The target is a bacterial cyclophilin-like domain-containing protein.

Target sequence: MHIKFTIDGATVEAVLEDNPTARDFASMLPMTAKFEDFHSTEKISYLSRKLSTEGATADYEANVWDITYYVPWGNLAIFYREYRPSRDLIKLGRITTGREALLRSSSFTATIESVEK

Starting antibody Fv, numbered sequentially along each chain: VH: DVQLQESGPSLVKPSQTLSLTCSVTGDSISGDPWSWIRKFPGNRLEYMGYVLSEENNHYNPSLKSRISITRDTSKNQYYLDLNSVTTEDTATYYCANHHFEYWGQGTLVTVSA VL: DIVLTQSPATLSVTPGNSVSLSCRASQSIGSYLHWYQQKSHESPRLLIKYASELESGIPSRFSGSGSGTDFTLSINSVETEDFGMYFCQQLYSVQITFGGGTKLEIK

Co-folded model of the target and the binder:
């Protein structure tokens, strides 16, 4: 499933994983989300509700440009630099294009929506 | 320039509900967790919980049957309700933002007959 | 609950000397630990974020180190305004917990 972020007129594209947690995230779209910088390695956003983690093992080691879900706090985390591995992550997807728009500001608001292909 | 301000009664009788308001200026409370913390006599700090929405909140398990944290985004306020209080709930109550950079000044609530 | 054990409970120091305060977690919390100063009748003041990141506006004589279960707050050349209570806080889980505190007092 393809999704896009709109940040101050710029488009960021991503692809979601085919797992129950990523599908639950997709069911919230379209949405508006506030992102802020965290540790100078990731952008985080708190969701209006927690995602289903049924059947998931939250031990994924994030790669740069992954979109992940941090289970203890129920936030999205989009990594743009390598940082020490964190437990309790579930991979939701990956940023594919327009990555520079995520780096222009320390905080921003994005509109997130599914893309028809 | 985020500022938080607690308000509410300074004296509550046992078995009543303690109700406090946190007023936030300089930032919108929408989209972030907002917290309540209390400090007991003797300098013990206890995290009470946070609210982000009706479907994303957390309450300290030791308080779960008695506590409610709610918000009103149109007033940029969030609230603490603690039911069935006893003298052991006497504490200074603080509100704080999601990264704990900004705290209210604190309000002392005494629970006494 | 994740228990944070602070030691010592009280630390007496002559201004100008350096000190270290300890916080130990009952399980690994990575670097998800904050340090606070609290003076009498004041709100907690965030000093160190995430074990080692100095909060804006905090003097550089404060520093933090550690990861996993053992954490240290260091104050290089203690000043008279530094006396008061110091707390650690873990944010690894939504059930945030605090240490019992260390009182820093004049010798």

All structures and binding outcomes here are predicted by computer, and none has been measured.

## Design 1: CDR-L3

VL changes from L to F at position 91 and V to L at position 94. The design ranks far lower than the starting antibody, which remains the baseline. Both original residues meet target W73, L91 through a backbone hydrogen bond and V94 through nonpolar contact. The variant cannot be placed reliably on the target, so the cause is unclear.

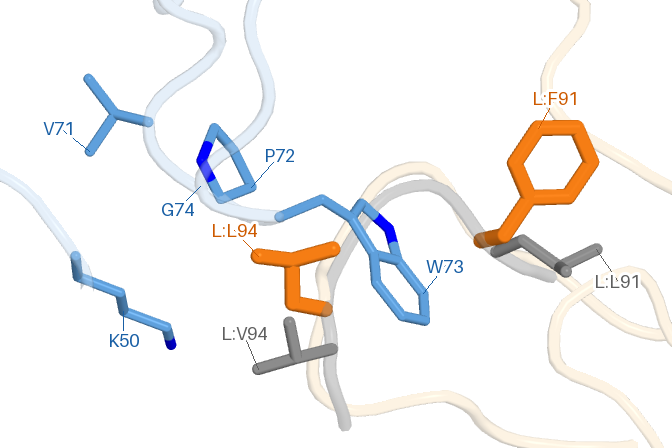
VL L to F at position 91 and V to L at position 94, overlaid on the earlier pose, with old side chains gray, new ones orange and target residues, including P72 and W73, blue. The close-ups each come from a single predicted structure, whose polar contacts are dashed; some don't hold up in repeat predictions, and the text doesn't count them.

## Design 2: CDR-H2 and CDR-L3

The edits are VH L to Y at position 52 and E to G at position 55, with VL Y to E at position 92 and S to G at position 93. This ranks far lower, and its binding mode is uncertain. In the baseline, VH L52 rests against target Y46 and S48, while VL Y92 hydrogen-bonds to target D88. Glutamate could repel D88, and the glycines, which replace marginal contacts, could loosen their loops.

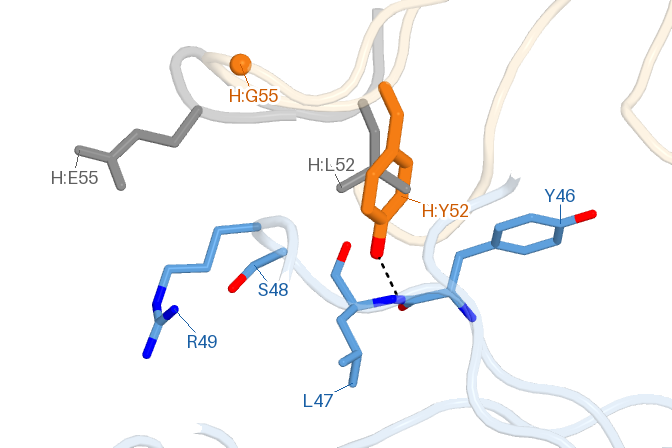
VH L to Y at position 52 and E to G at position 55, beside target Y46 through R49.

## Design 3: CDR-H2 and CDR-L3 again

VH E to R at position 55 joins VL Y to K at position 92, V to L at position 94 and I to A at position 96, and the design ranks far lower. No dependable complex emerges. Alanine may remove the cover that VL I96 gives target W73, or arginine may be unwelcome near target R49 and K50.

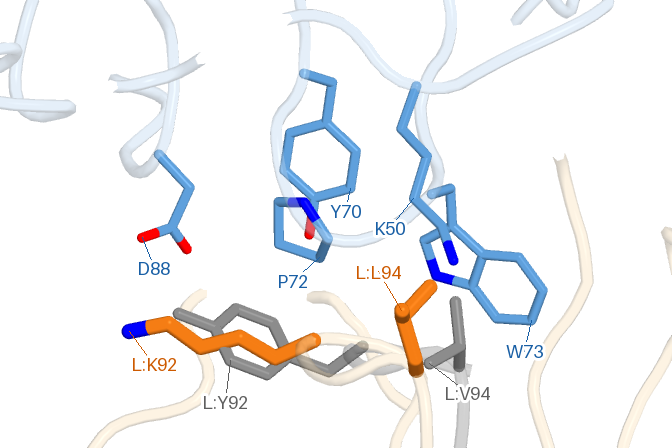
VL Y to K at position 92 and V to L at position 94, with target Y70, W73 and D88.

## Design 4: CDR-H3 and CDR-L2

With VH H to K at position 99 and VL E to T at position 53, the design ranks far lower. Both edits replace hydrogen-bonding residues: VH H99 pairs with target E36, and VL E53 with target H39. The new model is too uncertain to show what the replacements do.

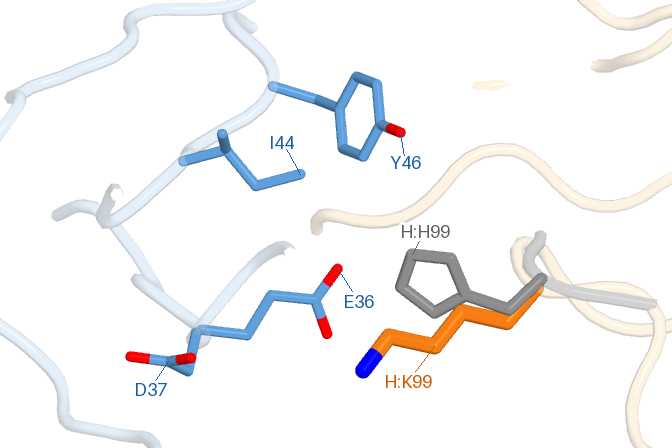
VH H to K at position 99, overlaid on the earlier pose near target E36 and Y46.

## Design 5: Aromatic positions

VH takes Y to H at position 50 and H to W at position 99, while VL takes S to T at position 31 and Y to S at position 32. The result ranks far lower and has no reliable placement. Losing the ring contacts of VH Y50 with target W73 and VL Y32 with target F38 may contribute, as may crowding tryptophan against target E36.

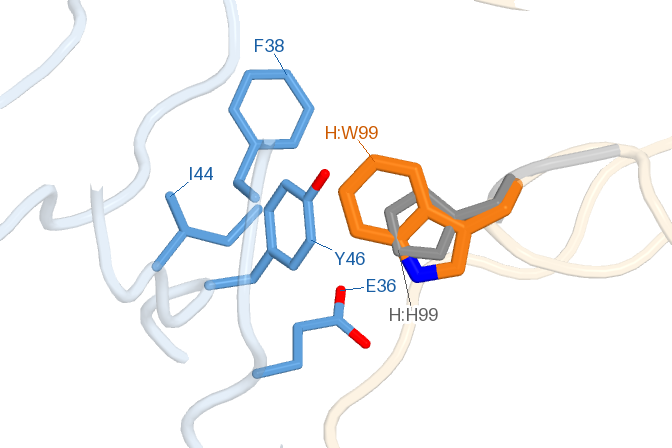
VH H to W at position 99, overlaid on the earlier pose near target E36 and F38.

## Design 6: CDR-H1 and CDR-H2

Changing VH from P to R at position 33 and L to F at position 52 gives a design that ranks far lower. Both original residues lie against target Y46. Larger side chains may not fit there, though no trustworthy structure confirms this.

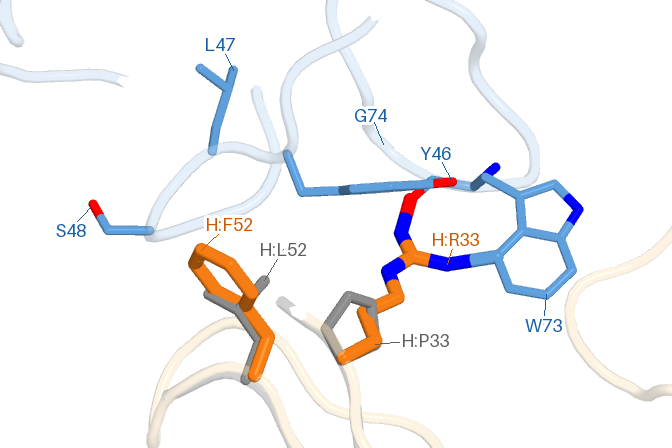
VH P to R at position 33 and L to F at position 52, with target Y46, S48 and W73.

## Design 7: Two VL tyrosines

VL changes from Y to S at position 50 and Y to K at position 92. This design ranks higher and becomes the baseline.

VL Y50 lay against target F38 and H39. Serine gives up F38 but stays against H39 and hydrogen-bonds to it. VL K92 keeps the backbone hydrogen bond to target Y70, and its positive charge turns the hydrogen bond with target D88 into a salt bridge. Elsewhere, VH H99 now contacts target F38, and VL Y32 hydrogen-bonds to target S86. Better polar pairing plausibly explains the gain, but neither edit is tested alone.

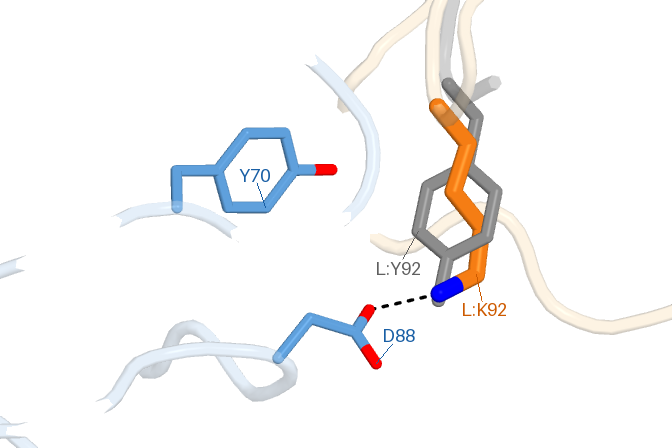
VL Y to K at position 92, with target Y70 and D88.

## Design 8: Position 50 in both chains

VH Y to E at position 50 accompanies VL S to L at position 50, E to Q at position 53 and K to Y at position 92. The combination ranks far lower, with its geometry unresolved. It removes the side chains that hydrogen-bond to target H39 and form the salt bridge with target D88. It also puts a charge where a ring met target W73. Any of these could be costly.

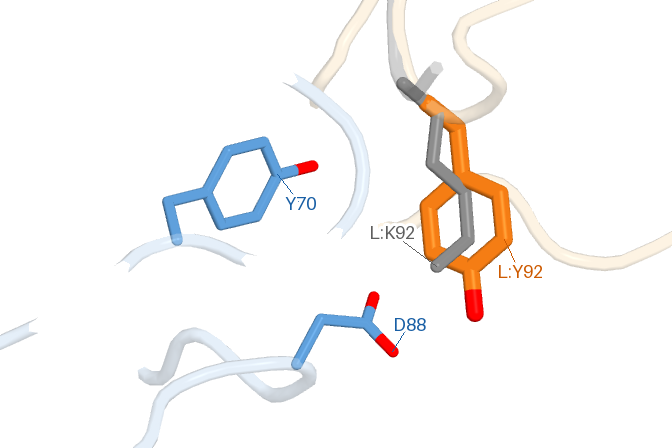
VL K to Y at position 92, overlaid on the earlier pose near target Y70 and D88.

## Design 9: Across the VL loops

The VL edits are S to E at position 31, S to T at position 52, E to T at position 53 and V to L at position 94. Together they rank lower. Both serines hydrogen-bonded to target R84, whereas E31 bonds to target Y83 and T52 has no lasting partner. T53 only grazes target H39, and VH E55 leaves target R49. VL L94 still meets target W73, so these losses are likelier causes, despite some new contacts elsewhere.

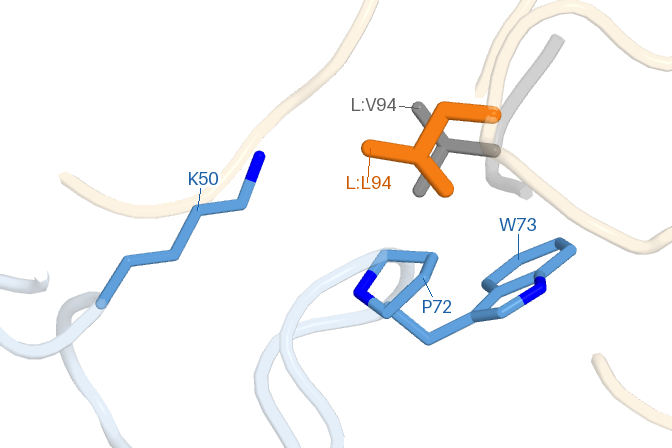
VL V to L at position 94, with target K50, P72 and W73.

## Design 10: Acidic side chains

Pairing VH N to E at position 56 with VL E to D at position 53 ranks far lower. VH E56 gains a salt bridge with target K50 but loses asparagine's hydrogen bond to the backbone of target L47. The shorter VL D53 scarcely reaches target H39, and VH E55 loses contact with target R49. A new charge pair apparently cannot make up for these losses.

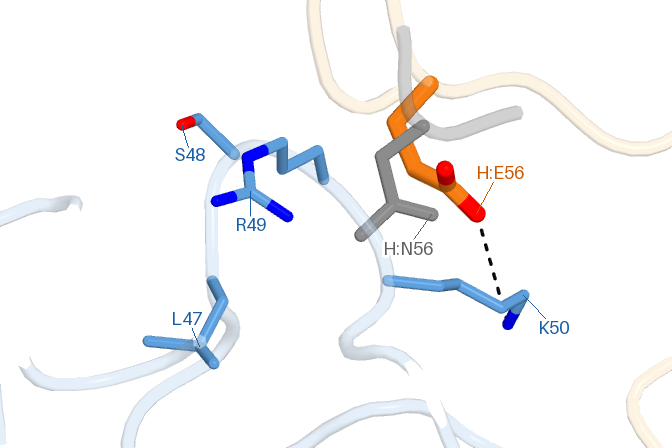
VH N to E at position 56, beside target L47 through K50.

## Design 11: CDR-H2 and CDR-L1

With VH N to Y at position 57 and VL S to D at position 31, the design ranks higher, and both edits enter the baseline. Aspartate turns serine's hydrogen bond with the positively charged target R84 into a salt bridge. This is the likelier source of the gain, since neither residue at VH position 57 steadily contacts the target. The gain comes despite VL Y32 losing its bond to target S86 and VL E53 leaving target H39.

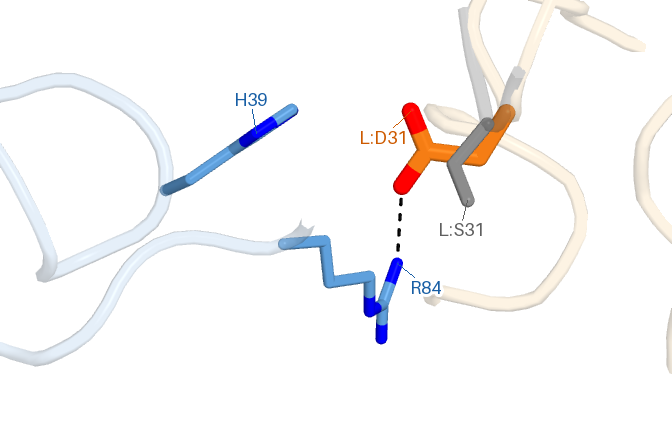
VL S to D at position 31, with target H39 and R84.

## Design 12: Two new rings

VH D to Y at position 32 and VL L to F at position 91 leave the rank about the same, so the baseline stands. VH D32 formed a salt bridge with target K34 but sat near the like-charged target E36. Tyrosine removes both effects and leans on K34, which gains a backbone hydrogen bond with VH S30. VL F91 keeps the backbone bond to target W73 and adds contact with target F38. The gains and losses may cancel.

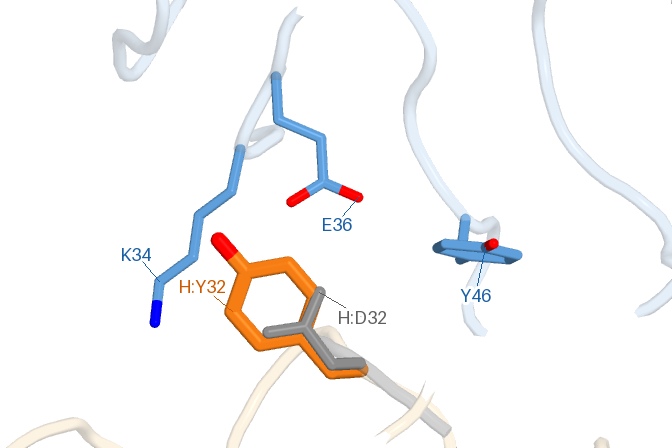
VH D to Y at position 32, with target K34, E36 and Y46.

## Design 13: Rings in a new combination

VH D to Y at position 32 and VL L to F at position 91 return, now with VL G to Y at position 30 and I to V at position 96. This ranks higher and is the new baseline.

The repeated edits make the same contacts as in design 12. VL Y30 reaches target S86, where glycine had no lasting contact, and the smaller VL V96 still meets target W73. VL Y32 gains contact with target H39, while VL K92 loses its salt bridge to target D88. Because the repeated pair was neutral, the gain probably depends on Y30, V96 or both.

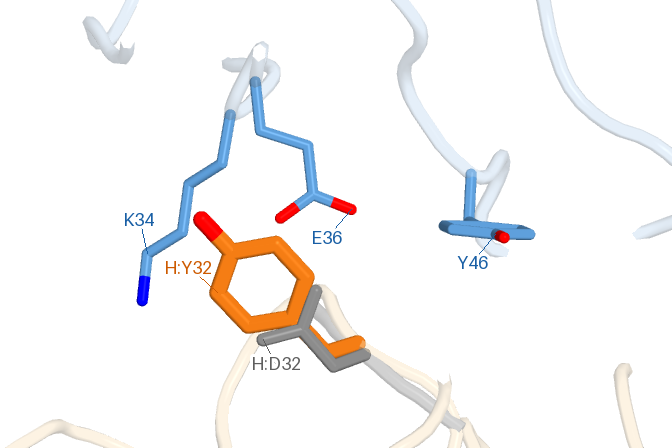
VH D to Y at position 32, shown beside target K34, E36 and Y46.

## Design 14: Hydrophobic VH edits

VH changes from S to W at position 30, G to M at position 31, H to L at position 98 and H to M at position 99. The design ranks lower. Every new side chain finds target surface: W30 at T32, M31 at S48, L98 at Y46 and W73, and M99 at F38. However, the histidines' hydrogen bonds to target E36 disappear, as does the backbone bond to target K34, which pairs with VH D27 instead. Depriving the charged E36 of polar partners probably outweighs the added contact.

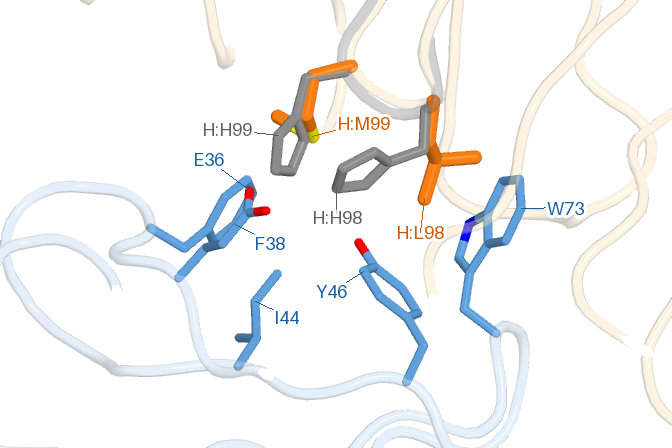
VH H to L at position 98 and H to M at position 99, with target E36, F38, Y46 and W73.

## Design 15: CDR-H3 and CDR-L3

Combining VH H to K at position 99 with VL V to L at position 94 ranks about level with the baseline, and neither edit is kept. Lysine trades histidine's hydrogen bond with target E36 for a salt bridge and loses target F38. Leucine touches target P72 as well as W73. Both edits appeared in designs that ranked far lower, which suggests that their companions or the earlier background mattered there.

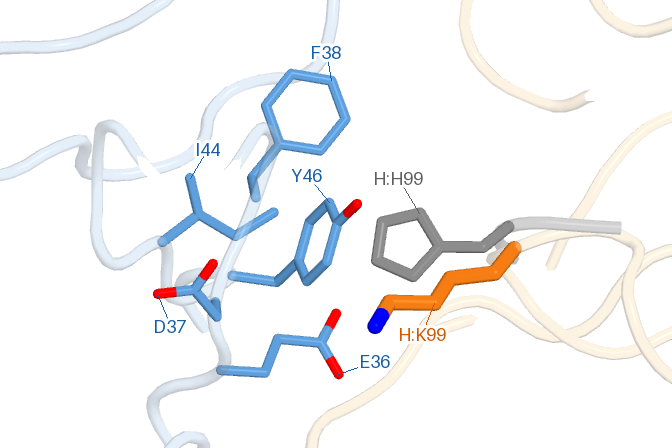
VH H to K at position 99, with target E36, F38 and Y46.

## Design 16: A charge reversal

VH S to Q at position 30 and E to R at position 55 make little difference to the rank, and the baseline stays. The bond from position 30 to target K34 uses the binder's backbone, so it survives. VH R55 lies against target R49 as glutamate did, despite their like charges. Solvent may soften the repulsion, or a new contact between VL Y30 and target D88 may offset it.

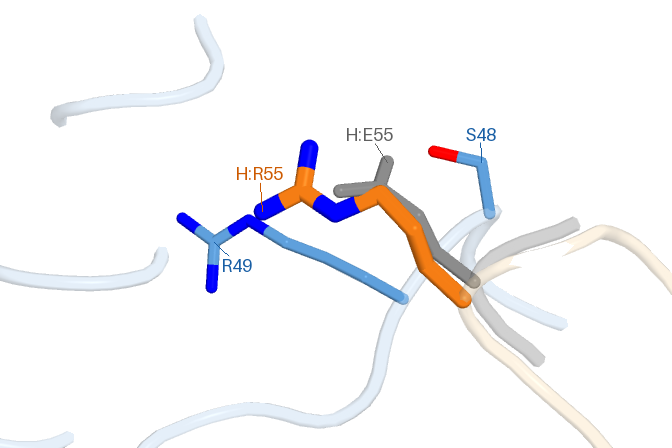
VH E to R at position 55, beside target S48 and R49.

## Design 17: Replacing serines

VH takes S to A at position 28, S to G at position 30 and S to T at position 53, while VL takes S to F at position 50. The rank is essentially unchanged, and the edits are not retained. VH A28 stays peripheral, G30 keeps its bond to target K34, and T53 keeps the bond to the backbone of target S48. VL F50 exchanges a hydrogen bond with target H39 for ring contact with F38 and H39. VL D31 now bonds to H39, but VL Y32 loses H39 and VL F91 loses F38, so contacts seem mostly redistributed.

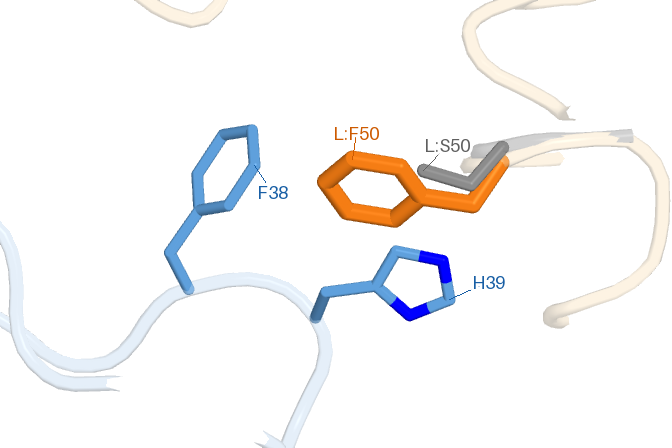
VL S to F at position 50, with target F38 and H39.

## Design 18: CDR-H2 and CDR-L1 again

VH N to D at position 56, together with VL Y to L at position 30, ranks far lower. As in design 10, an acid gains a salt bridge with target K50 and forfeits the bond to the backbone of target L47. Asparagine can donate a hydrogen bond and these acids cannot, which may explain both results. VL L30 also loses target S86, so the blame may be shared. A restored salt bridge between VL K92 and target D88 does not rescue the design.

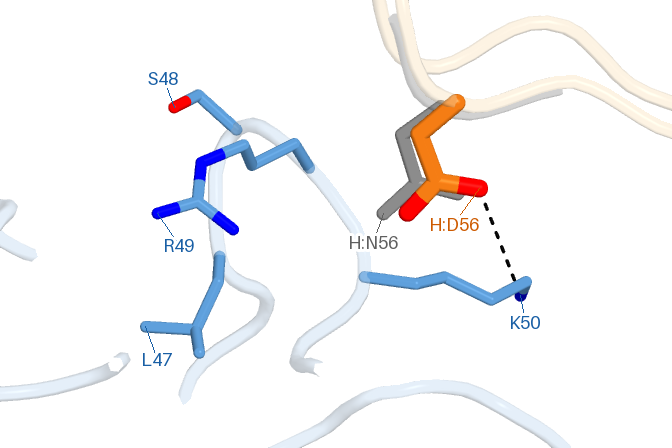
VH N to D at position 56, beside target L47 through K50.

## What the predictions favor

Design 13 is the best overall and ranks far higher than the start, with a confidently predicted interface. It carries the edits of designs 7, 11 and 13.

Final sequence: VH: DVQLQESGPSLVKPSQTLSLTCSVTGDSISGYPWSWIRKFPGNRLEYMGYVLSEENYHYNPSLKSRISITRDTSKNQYYLDLNSVTTEDTATYYCANHHFEYWGQGTLVTVSA VL: DIVLTQSPATLSVTPGNSVSLSCRASQSIYDYLHWYQQKSHESPRLLIKSASELESGIPSRFSGSGSGTDFTLSINSVETEDFGMYFCQQFKSVQVTFGGGTKLEIK

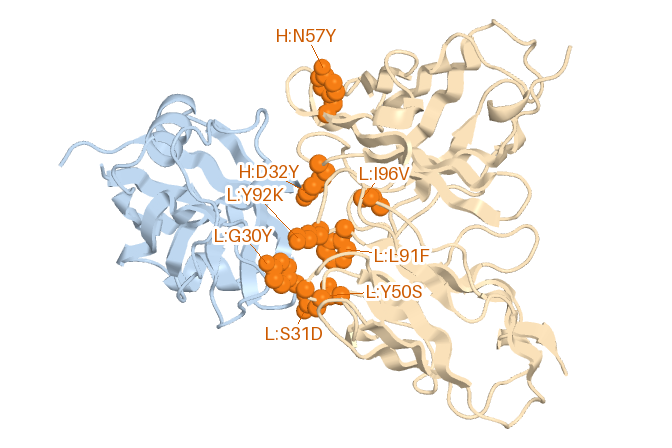
The final complex, with the target pale blue, the binder pale orange and side chains that differ from the start as orange spheres.

The predictions favor nonpolar cover for the target's aromatic residues. VH Y50 and VL V94 and V96 surround W73, the compact VH P33 and L52 meet Y46, and VL F91 meets F38. Target E36 appears to need polar partners at VH positions 98 and 99, where histidines serve and lysine is tolerated at 99. The target backbone at L47 and S48 is matched by asparagine at VH position 56 and a small hydroxyl side chain at VH position 53.

Around these contacts, the favored combination has VL Y30 against target S86, VL S50 at target H39 and VL K92 bonding through its backbone to target Y70. It also has VL D31, which pairs with target R84 when introduced and with Y83 in the final model. VH position 30 works through its backbone and accepts serine, glutamine or glycine.

The predictions argue against acids at VH position 56, purely hydrophobic replacements for both CDR-H3 histidines and, less certainly, bulkier residues at VH positions 33 and 52 or loss of VH Y50. Each of these warnings comes from combined edits. Overall, they favor preserving the hydrogen bonds to target E36 and the L47 backbone over trading them for extra hydrophobic surface or a salt bridge elsewhere.